The target is NrdH-redoxin from Archaea.

Target sequence: MKVRIYTTPRCPKCKILKKFLARKGIQFEELNLEDSDVAAELIMRDVFDLTTPILEIGEKLYLEDDLFNNDELNVEKLERILK

Starting antibody Fv, with the heavy and light chains each numbered sequentially: VH: DVQLQESGPSLVKPSQTLSLTCSVTGDLVSSNAWSWIRKFPGNRLEYMGYVSRSGTGGYNPSLKSRISITRDTSKNQYYLDLNSVTTEDTATYYCANEMLVYWGQGTLVTVSA VL: DIVLTQSPATLSVTPGNSVSLSCRASQSITNFLHWYQQKSHESPRLLIKFASESMSGIPSRFSGSGSGTDFTLSINSVETEDFGMYFCQQLLRSLYTFGGGTKLEIK

Predicted complex (target, then binder):
Amino acid sequence: MKVRIYTTPRCPKCKILKKFLARKGIQFEELNLEDSDVAAELIMRDVFDLTTPILEIGEKLYLEDDLFNNDELNVEKLERILK
Amino acid sequence: DVQLQESGPSLVKPSQTLSLTCSVTGDLVSSNAWSWIRKFPGNRLEYMGYVSRSGTGGYNPSLKSRISITRDTSKNQYYLDLNSVTTEDTATYYCANEMLVYWGQGTLVTVSA
Amino acid sequence: DIVLTQSPATLSVTPGNSVSLSCRASQSITNFLHWYQQKSHESPRLLIKFASESMSGIPSRFSGSGSGTDFTLSINSVETEDFGMYFCQQLLRSLYTFGGGTKLEIK
Repeated sequence: MKVRIYTTPRCPKCKILKKFLARKGIQFEELNLEDSDVAAELIMRDVFDLTTPILEIGEKLYLEDDLFNNDELNVEKLERILK
Repeated sequence: DVQLQESGPSLVKPSQTLSLTCSVTGDLVSSNAWSWIRKFPGNRLEYMGYVSRSGTGGYNPSLKSRISITRDTSKNQYYLDLNSVTTEDTATYYCANEMLVYWGQGTLVTVSA
Repeated sequence: DIVLTQSPATLSVTPGNSVSLSCRASQSITNFLHWYQQKSHESPRLLIKFASESMSGIPSRFSGSGSGTDFTLSINSVETEDFGMYFCQQLLRSLYTFGGGTKLEIK
């Protein structure tokens, strides 16, 4: 199972998500969305809101508003996604 | 290289539908998202909307009930339809790729009686 | 929605002098900002992508800087071919928005 996180510098929500995945023992690749090639790839996949973090599991993408309720991580949803 | 060319009428009467075509060469319409943008007199740019890679349109809320952006992958073209135009829709209309790197040369459309 | 405010609206300059054009975003857009030049009777030309990355073929006198909410396009030693309109555009969210533009004109 391939797991990627798309992040930007100085992103508190990105730190929260990485911490959660690390505590679950999940290995992941981190991609910097300030890299224009990374951003362009997501745009070409019809990702039209680049607010970080963005989580990729397999070929599915989960956007920031899928992962957080306001400023709180949606743990119940993430545990379902990661099953 | 990717080239885009707008075509359609230069004069449209109020209350009619403005219909424009963008012909794309150097890329497949099915492989990307494509945009329409217009420039009003006075140099204001407005992003009108897009047709996505899946063929779904996304539209500026100010135009929502009047606009449709569609495509024909067999002709390698995509289209703008803007209903119920008024003189306030007089503008130069541009087609462009999804990241607005490649633009057509633009077509001036005047809405007048 | 993300509002981009460009200033000044008009900038008069003698060729050979340097200028800076401002674009301010109503919320952080990180580096998701493009700069365009549009000369009379031409289509917009992308100069700078992602705040600071110059497009191929753009003269080195053009440079972009900034992140978050405050962005600058700098033109060192303005040439007569540089006069025209300059627009900023955000790419954080689709239904992209443009700034109101800065007209660069000869003094």

All structures and binding outcomes described here are predicted by computation, not measured.

The first trial combines heavy Ser52Asp with light Arg93Lys. The serine only grazes target Asp46 and Phe48, while the arginine rests against target Asp49. The binder with these mutations is predicted to bind more avidly than the starting design, and it becomes the incumbent. Light Lys93 keeps the arginine's contact, and heavy Asp52 packs against target Phe48. The new aspartate lies near the like-charged target Asp46, but heavy Arg53 gains a salt bridge to that residue, which may offset the repulsion.

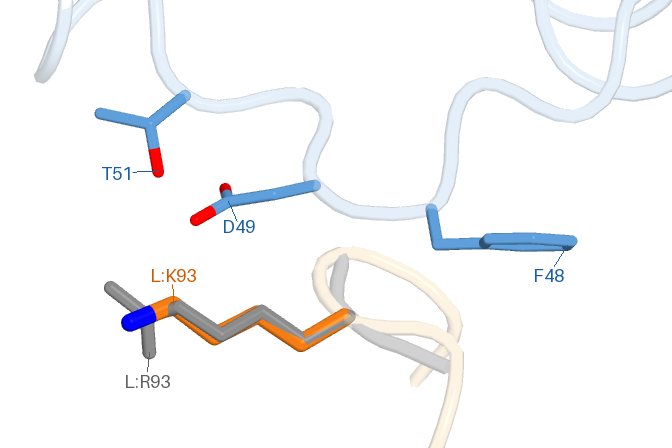
Light Arg93Lys, with the old side chain in gray, the new one in orange, and target Phe48, Asp49 and Thr51 in blue. In every panel, a dashed line is a polar contact in that particular model; the text counts only contacts that most of the models share.

The second trial makes light Leu91Ile/Leu92Arg. Light Leu91 skims target Ile43 and Leu50, while light Leu92 packs against target Leu50 and shares a backbone hydrogen bond with it. This variant is predicted to show weaker binding than the incumbent and is set aside. The isoleucine stays marginal, and the arginine keeps the backbone bond but trades the packing for a hydrogen bond to target Thr51, probably poor compensation for a hydrophobic contact.

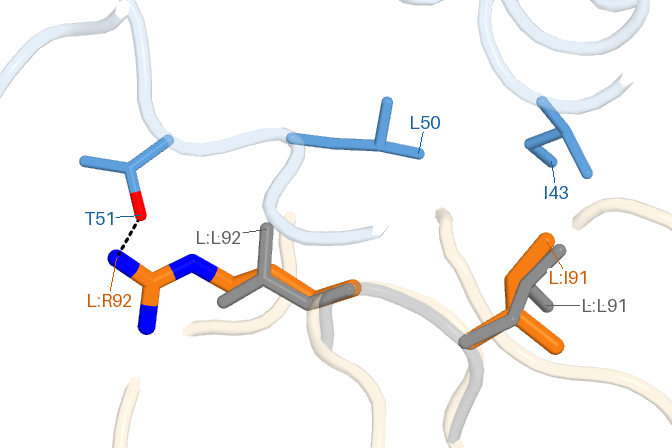
Light Leu91Ile/Leu92Arg beside target Ile43, Leu50 and Thr51.

Light Asn31Leu/Glu53Asp alters two polar contacts: the asparagine lies against target Glu34 and hydrogen-bonds to its backbone, and the glutamate bonds to target Ser36. Relative to the incumbent, the pair is predicted to make a far poorer binder and is dropped. The aspartate still bonds to target Ser36, whereas the leucine can only pack. The lost bond to the target backbone is a likely cause, although the shorter acid may contribute.

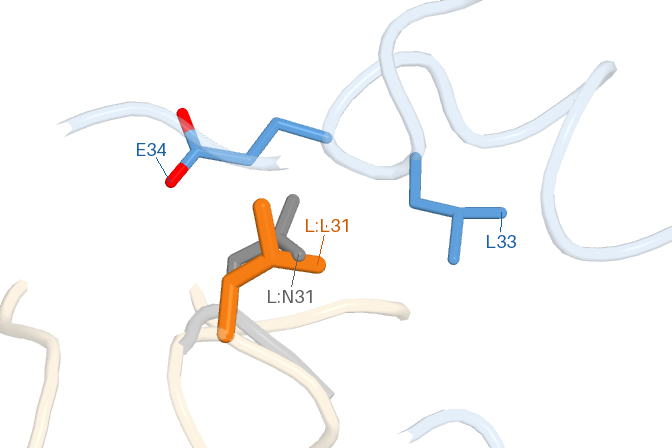
Light Asn31Leu with target Leu33 and Glu34.

The fourth trial introduces heavy Asn32Ile/Glu98Ile/Met99Leu. The asparagine has no stable contact, the glutamate touches target Ile43 near the like-charged Asp46, and the methionine covers target Ala40 and Ile43. This variant is predicted to bind more tightly than the incumbent, and all three mutations are carried forward. Heavy Ile32 reaches target Met44, heavy Ile98 spans target Ile43 and Phe48, and heavy Leu99 adds target Met44 to the methionine's contacts. Nearby, heavy Ala33 meets target Phe48, and heavy Arg53 moves its hydrogen bond from the backbone of target Met44 to that of Arg45. Together the mutations plausibly relieve repulsion and bury more of a hydrophobic helix face.

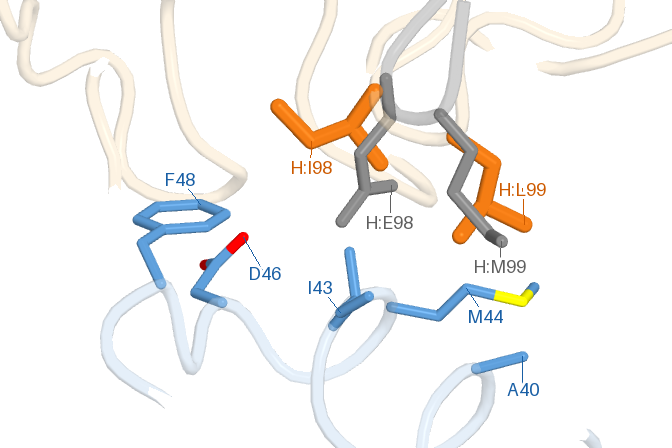
Heavy Glu98Ile/Met99Leu with target Ala40, Ile43, Met44, Asp46 and Phe48.

Light Phe32Trp/Phe50Leu changes two rings, the first lying on target Leu33 and Leu50 and the second on target Ser36 and Ala39. As modelled, the resulting binder should bind much less avidly than the incumbent, which stays in place. The tryptophan adds target Ala39, while the leucine loses it and keeps only target Ser36, now also touched by light Lys49. This surface may suit the size and flatness of phenylalanine, but the two effects cannot be separated.

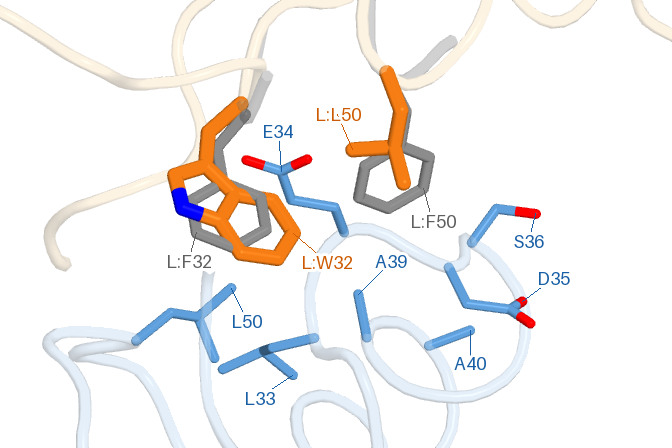
Light Phe32Trp/Phe50Leu among target Leu33, Ser36, Ala39 and Leu50.

The sixth trial tests light Thr30Val/Ser94Gln. The threonine brushes target Glu34, and the serine packs against target Phe48 with a hydrogen bond between their backbones. The variant is expected to show stronger binding than the incumbent, and it takes over that role. The glutamine preserves the serine's interactions, the valine packs against target Thr8 and Glu34, and light Phe32 extends to target Ala39. Closer packing by the light chain's first binding loop is a reasonable explanation, though neither mutation is tested alone.

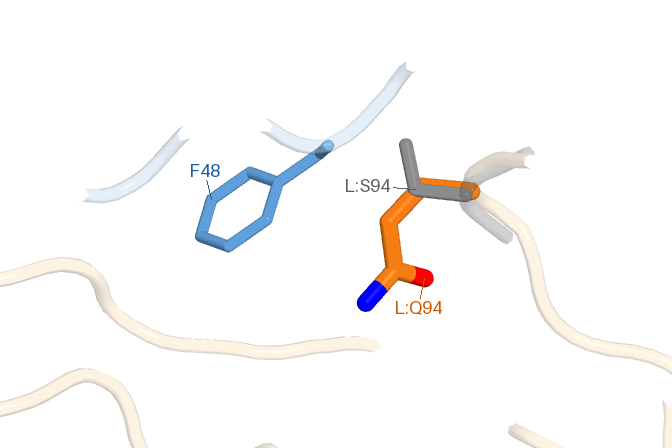
Light Ser94Gln next to target Phe48.

Heavy Tyr50Ile is next combined with light Phe32Lys/Lys93Tyr. The tyrosine contacts target Phe48, the phenylalanine target Leu33, Ala39 and Leu50, and the lysine target Asp49. Relative to the incumbent, these mutations are expected to make a much poorer binder and are discarded. Heavy Ile50 still meets target Phe48, but light Lys32 exchanges packing against target Leu33 for a bond to its backbone, and light Tyr93 hardly engages the target. Placing a charge in a hydrophobic patch may account for part of the loss.

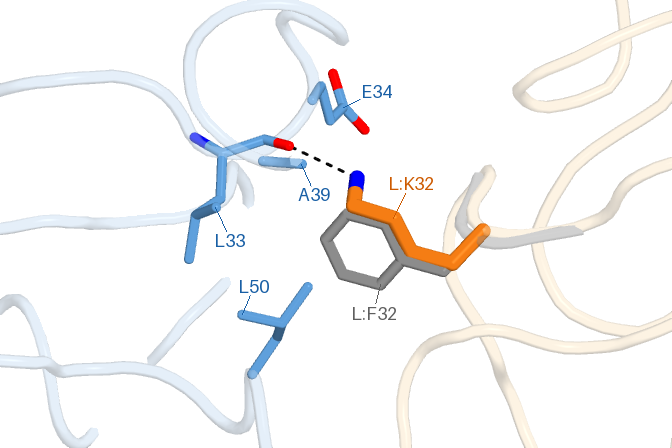
Light Phe32Lys with target Leu33, Glu34, Ala39 and Leu50.

The eighth trial joins heavy Tyr50Ile/Ile98Met to light Phe32Val. Both original heavy residues touch target Phe48, the isoleucine also touches target Ile43, and the light ring spans target Leu33, Ala39 and Leu50. As modelled, this variant binds far less tightly than the incumbent and is not kept. The heavy replacements retain their partners, but the valine reaches only target Leu50. Smaller side chains probably cover less surface than the two aromatic rings they replace.

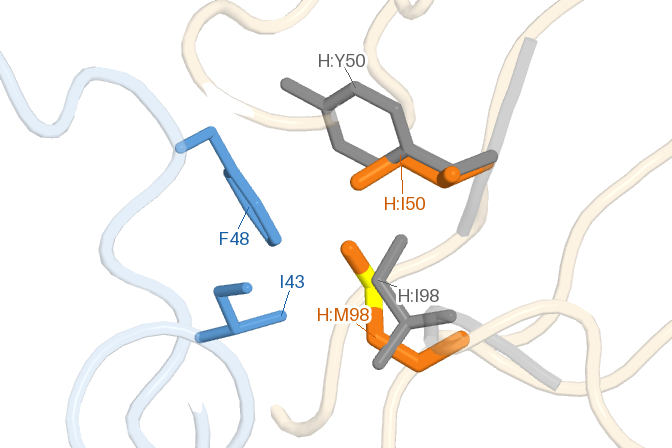
Heavy Tyr50Ile/Ile98Met beside target Ile43 and Phe48.

The ninth trial pairs heavy Tyr50Phe with light Glu53Asn/Leu92Phe, at positions that contact target Phe48, Ser36 and Leu50, respectively. This binder is expected to bind about as avidly as the incumbent, which is retained. Heavy Phe50 keeps its packing, and light Phe92 keeps both packing and backbone bond while adding target Thr51. Light Asn53 loses the hydrogen bond to target Ser36. Gains and losses may cancel, or each change may matter little.

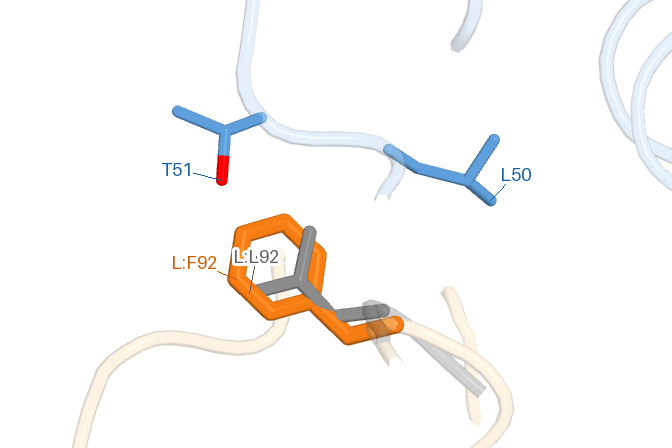
Light Leu92Phe with target Leu50 and Thr51.

Heavy Tyr50Phe/Ile98Arg changes two residues that pack against target Phe48, the isoleucine also covering target Ile43. The variant is predicted to show much weaker binding than the incumbent and is rejected. The phenylalanine holds its contact, but the arginine scarcely touches either partner, and heavy Leu99 loses target Ala40 and Met44. A new salt bridge from light Lys93 to target Asp49 does not compensate. Since heavy Tyr50Phe appears tolerated in the preceding trial, the likelier cause is a charged side chain facing hydrophobic residues.

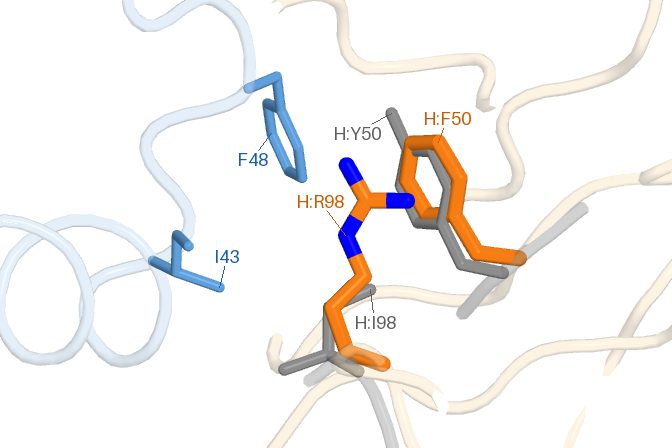
Heavy Tyr50Phe/Ile98Arg with target Ile43 and Phe48.

The eleventh trial makes light Leu92Ile/Tyr96Leu. The leucine holds target Leu50 through packing and a backbone bond, while the tyrosine just grazes target Ile43 and Phe48. Relative to the incumbent, the pair is predicted to make a far poorer binder and is dropped. Light Ile92 keeps both interactions, light Leu96 has no stable contact, and light Phe32 loses target Ala39. These modest changes do not explain so large an effect, though the tyrosine may help support the surrounding loops.

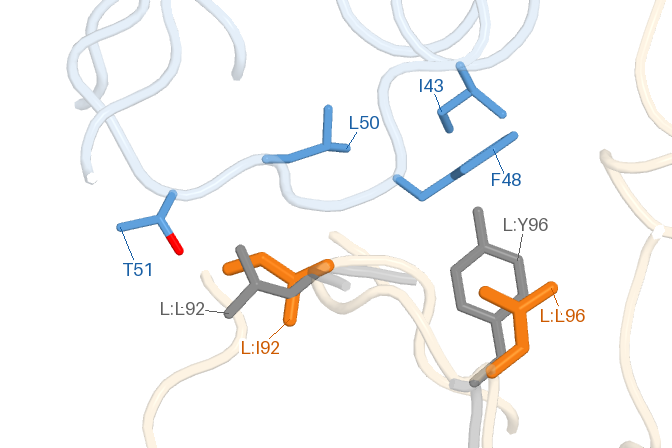
Light Leu92Ile/Tyr96Leu with target Ile43, Phe48, Leu50 and Thr51.

Heavy Leu99Tyr is then tried with light Val30Tyr/Glu53Ser. The leucine covers target Ala40, Ile43 and Met44, the valine meets target Thr8 and Glu34, and the glutamate bonds to target Ser36. This variant is expected to bind much less tightly than the incumbent and is set aside. Heavy Tyr99 bonds to the backbone of target Ala40, but both it and heavy Ile32 lose target Met44. Light Tyr30 keeps the valine's partners, while light Ser53 disengages. The bulky heavy-chain ring may disturb packing along the helix, compounding the lost hydrogen bond.

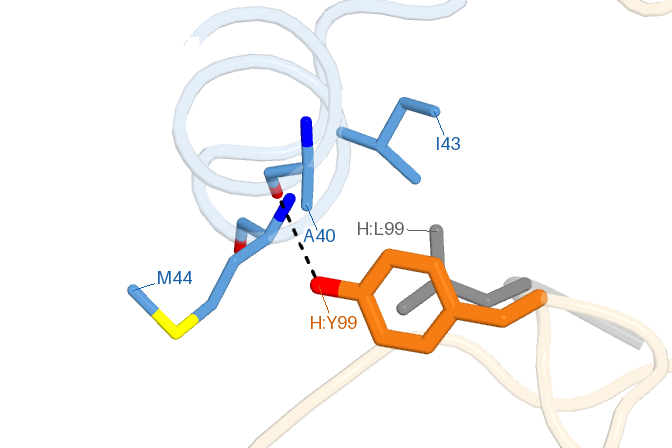
Heavy Leu99Tyr beside target Ala40, Ile43 and Met44.

The thirteenth trial combines heavy Asp52Glu with light Tyr96Thr. The aspartate rests on target Phe48 near Asp46, and the tyrosine skims target Ile43 and Phe48. The binder with both is predicted to bind less avidly than the incumbent, so neither is kept. The glutamate reproduces the aspartate's contacts, but the threonine makes no lasting contact. Heavy Ala33 also loses target Phe48 and light Phe32 loses target Ala39, suggesting an indirect loosening of the interface.

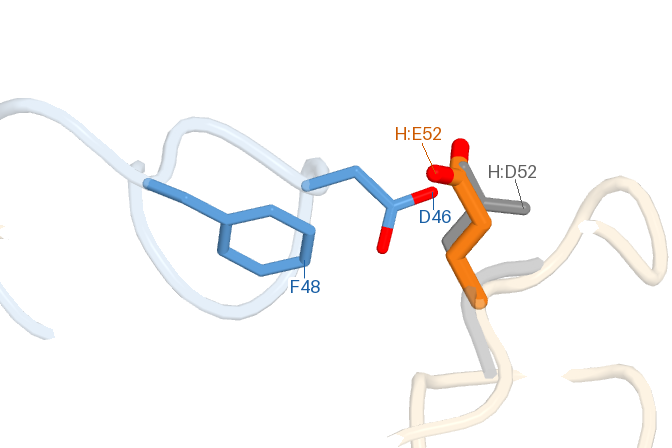
Heavy Asp52Glu with target Asp46 and Phe48.

Light Lys93Tyr/Tyr96His replaces the lysine lying against target Asp49 and the tyrosine at the edge of target Ile43 and Phe48. The variant is expected to show weaker binding than the incumbent and is discarded. Light Tyr93 still packs against target Asp49, while light His96 has no stable partner. The contacts explain little, although removing a positive charge beside an acid and losing the original tyrosine could each contribute.

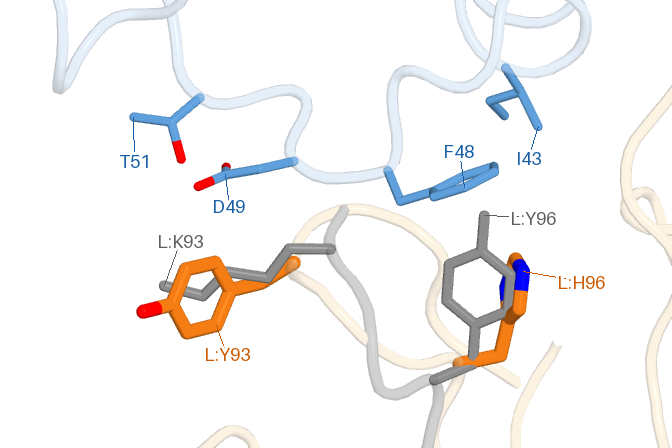
Light Lys93Tyr/Tyr96His with target Ile43, Phe48, Asp49 and Thr51.

The fifteenth trial pairs heavy Arg53Gln with light Tyr96Val. The arginine packs against target Arg45 and Asp46, hydrogen-bonds to both and forms a salt bridge with the latter, whereas the tyrosine has only its glancing contacts. Relative to the incumbent, the pair is computed to make a poorer binder and is not adopted. The glutamine bonds to target Asp46 and the backbone of target Met44 but cannot form the salt bridge, and the valine has no steady contact. The lost charge pair probably matters, though the tyrosine's removal may suffice.

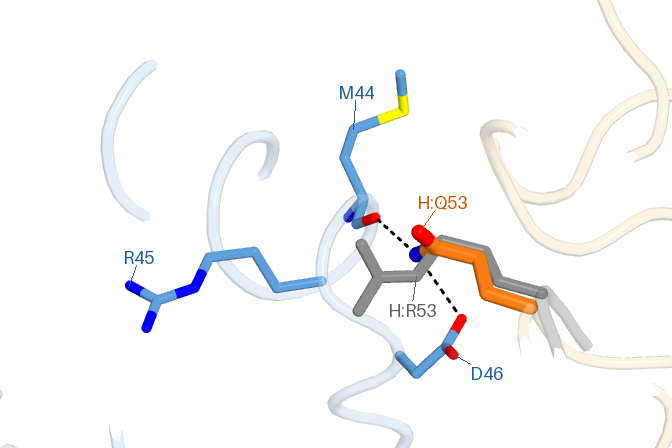
Heavy Arg53Gln beside target Met44, Arg45 and Asp46.

Heavy Ala33Tyr/Ser54Gly is tested with light Phe32Tyr. The alanine touches target Phe48, the serine brushes target Asp46, and the phenylalanine covers target Leu33, Ala39 and Leu50. This variant is predicted to bind far less tightly than the incumbent, which remains. Heavy Tyr33 adds target Asp46, light Tyr32 adds a bond to the backbone of target Leu33, and the glycine falls out of contact. Meanwhile heavy Asp52 loses target Phe48, and heavy Arg53 loses backbone-mediated bonds with target Arg45 and Asp46. The new heavy-chain ring may crowd that neighbouring loop.

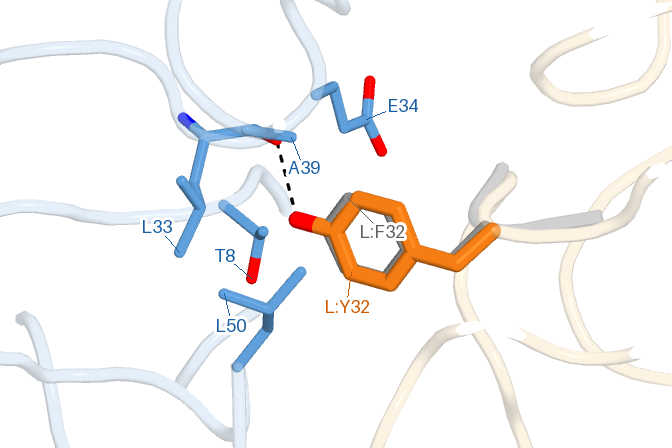
Light Phe32Tyr with target Thr8, Leu33, Glu34, Ala39 and Leu50.

The seventeenth trial combines heavy Arg53Leu with light Phe50Arg, replacing the salt-bridge partner of target Asp46 and the ring over target Ser36 and Ala39. As modelled, this binder should bind much less avidly than the incumbent and is dropped. The leucine keeps the packing but loses the salt bridge and the bond to the backbone of target Arg45. Light Arg50 bonds to the backbone of target Leu33 and touches target Glu34 and Ser36, while both it and light Phe32 leave target Ala39. Losing a charge pair and hydrophobic cover together plausibly explains the result.

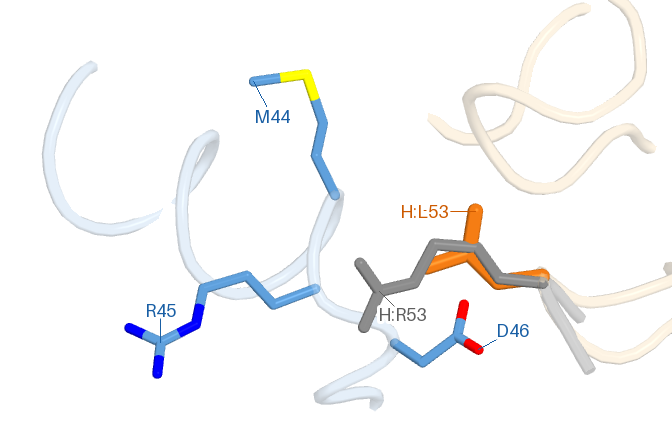
Heavy Arg53Leu with target Met44, Arg45 and Asp46.

The best design overall is the incumbent from the sixth trial, carrying heavy Asn32Ile/Ser52Asp/Glu98Ile/Met99Leu and light Thr30Val/Arg93Lys/Ser94Gln. It is predicted to bind far more strongly than the starting design, and its interface is modelled with confidence.

Final sequence: VH: DVQLQESGPSLVKPSQTLSLTCSVTGDLVSSIAWSWIRKFPGNRLEYMGYVDRSGTGGYNPSLKSRISITRDTSKNQYYLDLNSVTTEDTATYYCANILLVYWGQGTLVTVSA VL: DIVLTQSPATLSVTPGNSVSLSCRASQSIVNFLHWYQQKSHESPRLLIKFASESMSGIPSRFSGSGSGTDFTLSINSVETEDFGMYFCQQLLKQLYTFGGGTKLEIK

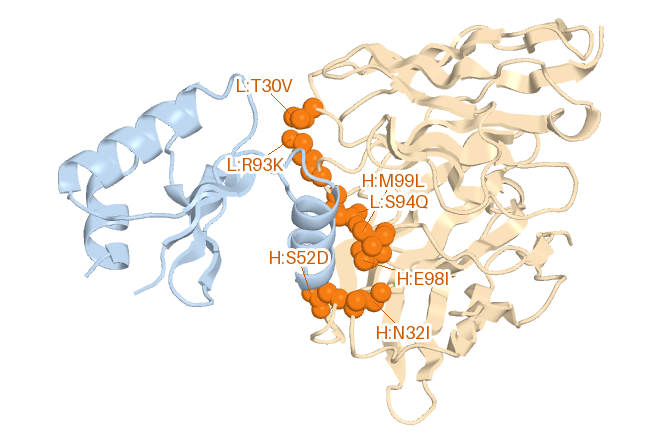
The final complex, with the target in pale blue, the binder in pale orange and side chains that differ from the start as orange spheres.

Because every trial changes several residues, preferences at single positions remain inferences. The predictions chiefly favor close hydrophobic cover of target Ala40, Ile43, Met44 and Phe48, supplied by aliphatic residues at heavy 32, 98 and 99, a small residue at heavy 33 and an aromatic ring at heavy 50. Beside this patch they favor positive charges facing the target's acids, with heavy Arg53 at target Asp46 and light Lys93 at target Asp49. Heavy Asp52 is accommodated next to that arginine.

Around target Leu33, Ala39 and Leu50, the predictions favor phenylalanines at light 32 and 50 and leucine, or perhaps phenylalanine, at light 92. Light Val30 adds peripheral packing, light Asn31 and Glu53 hydrogen-bond to target Glu34 and Ser36, and the backbones of light 92 and 94 pair with those of target Leu50 and Phe48. Light Tyr96 is best retained despite its slight contact, since every variant lacking it is predicted to bind more weakly. The changes to avoid, on these predictions, are charges at hydrophobic positions, bulky rings at heavy 33 or 99, and new hydrogen bonds gained at the expense of packing.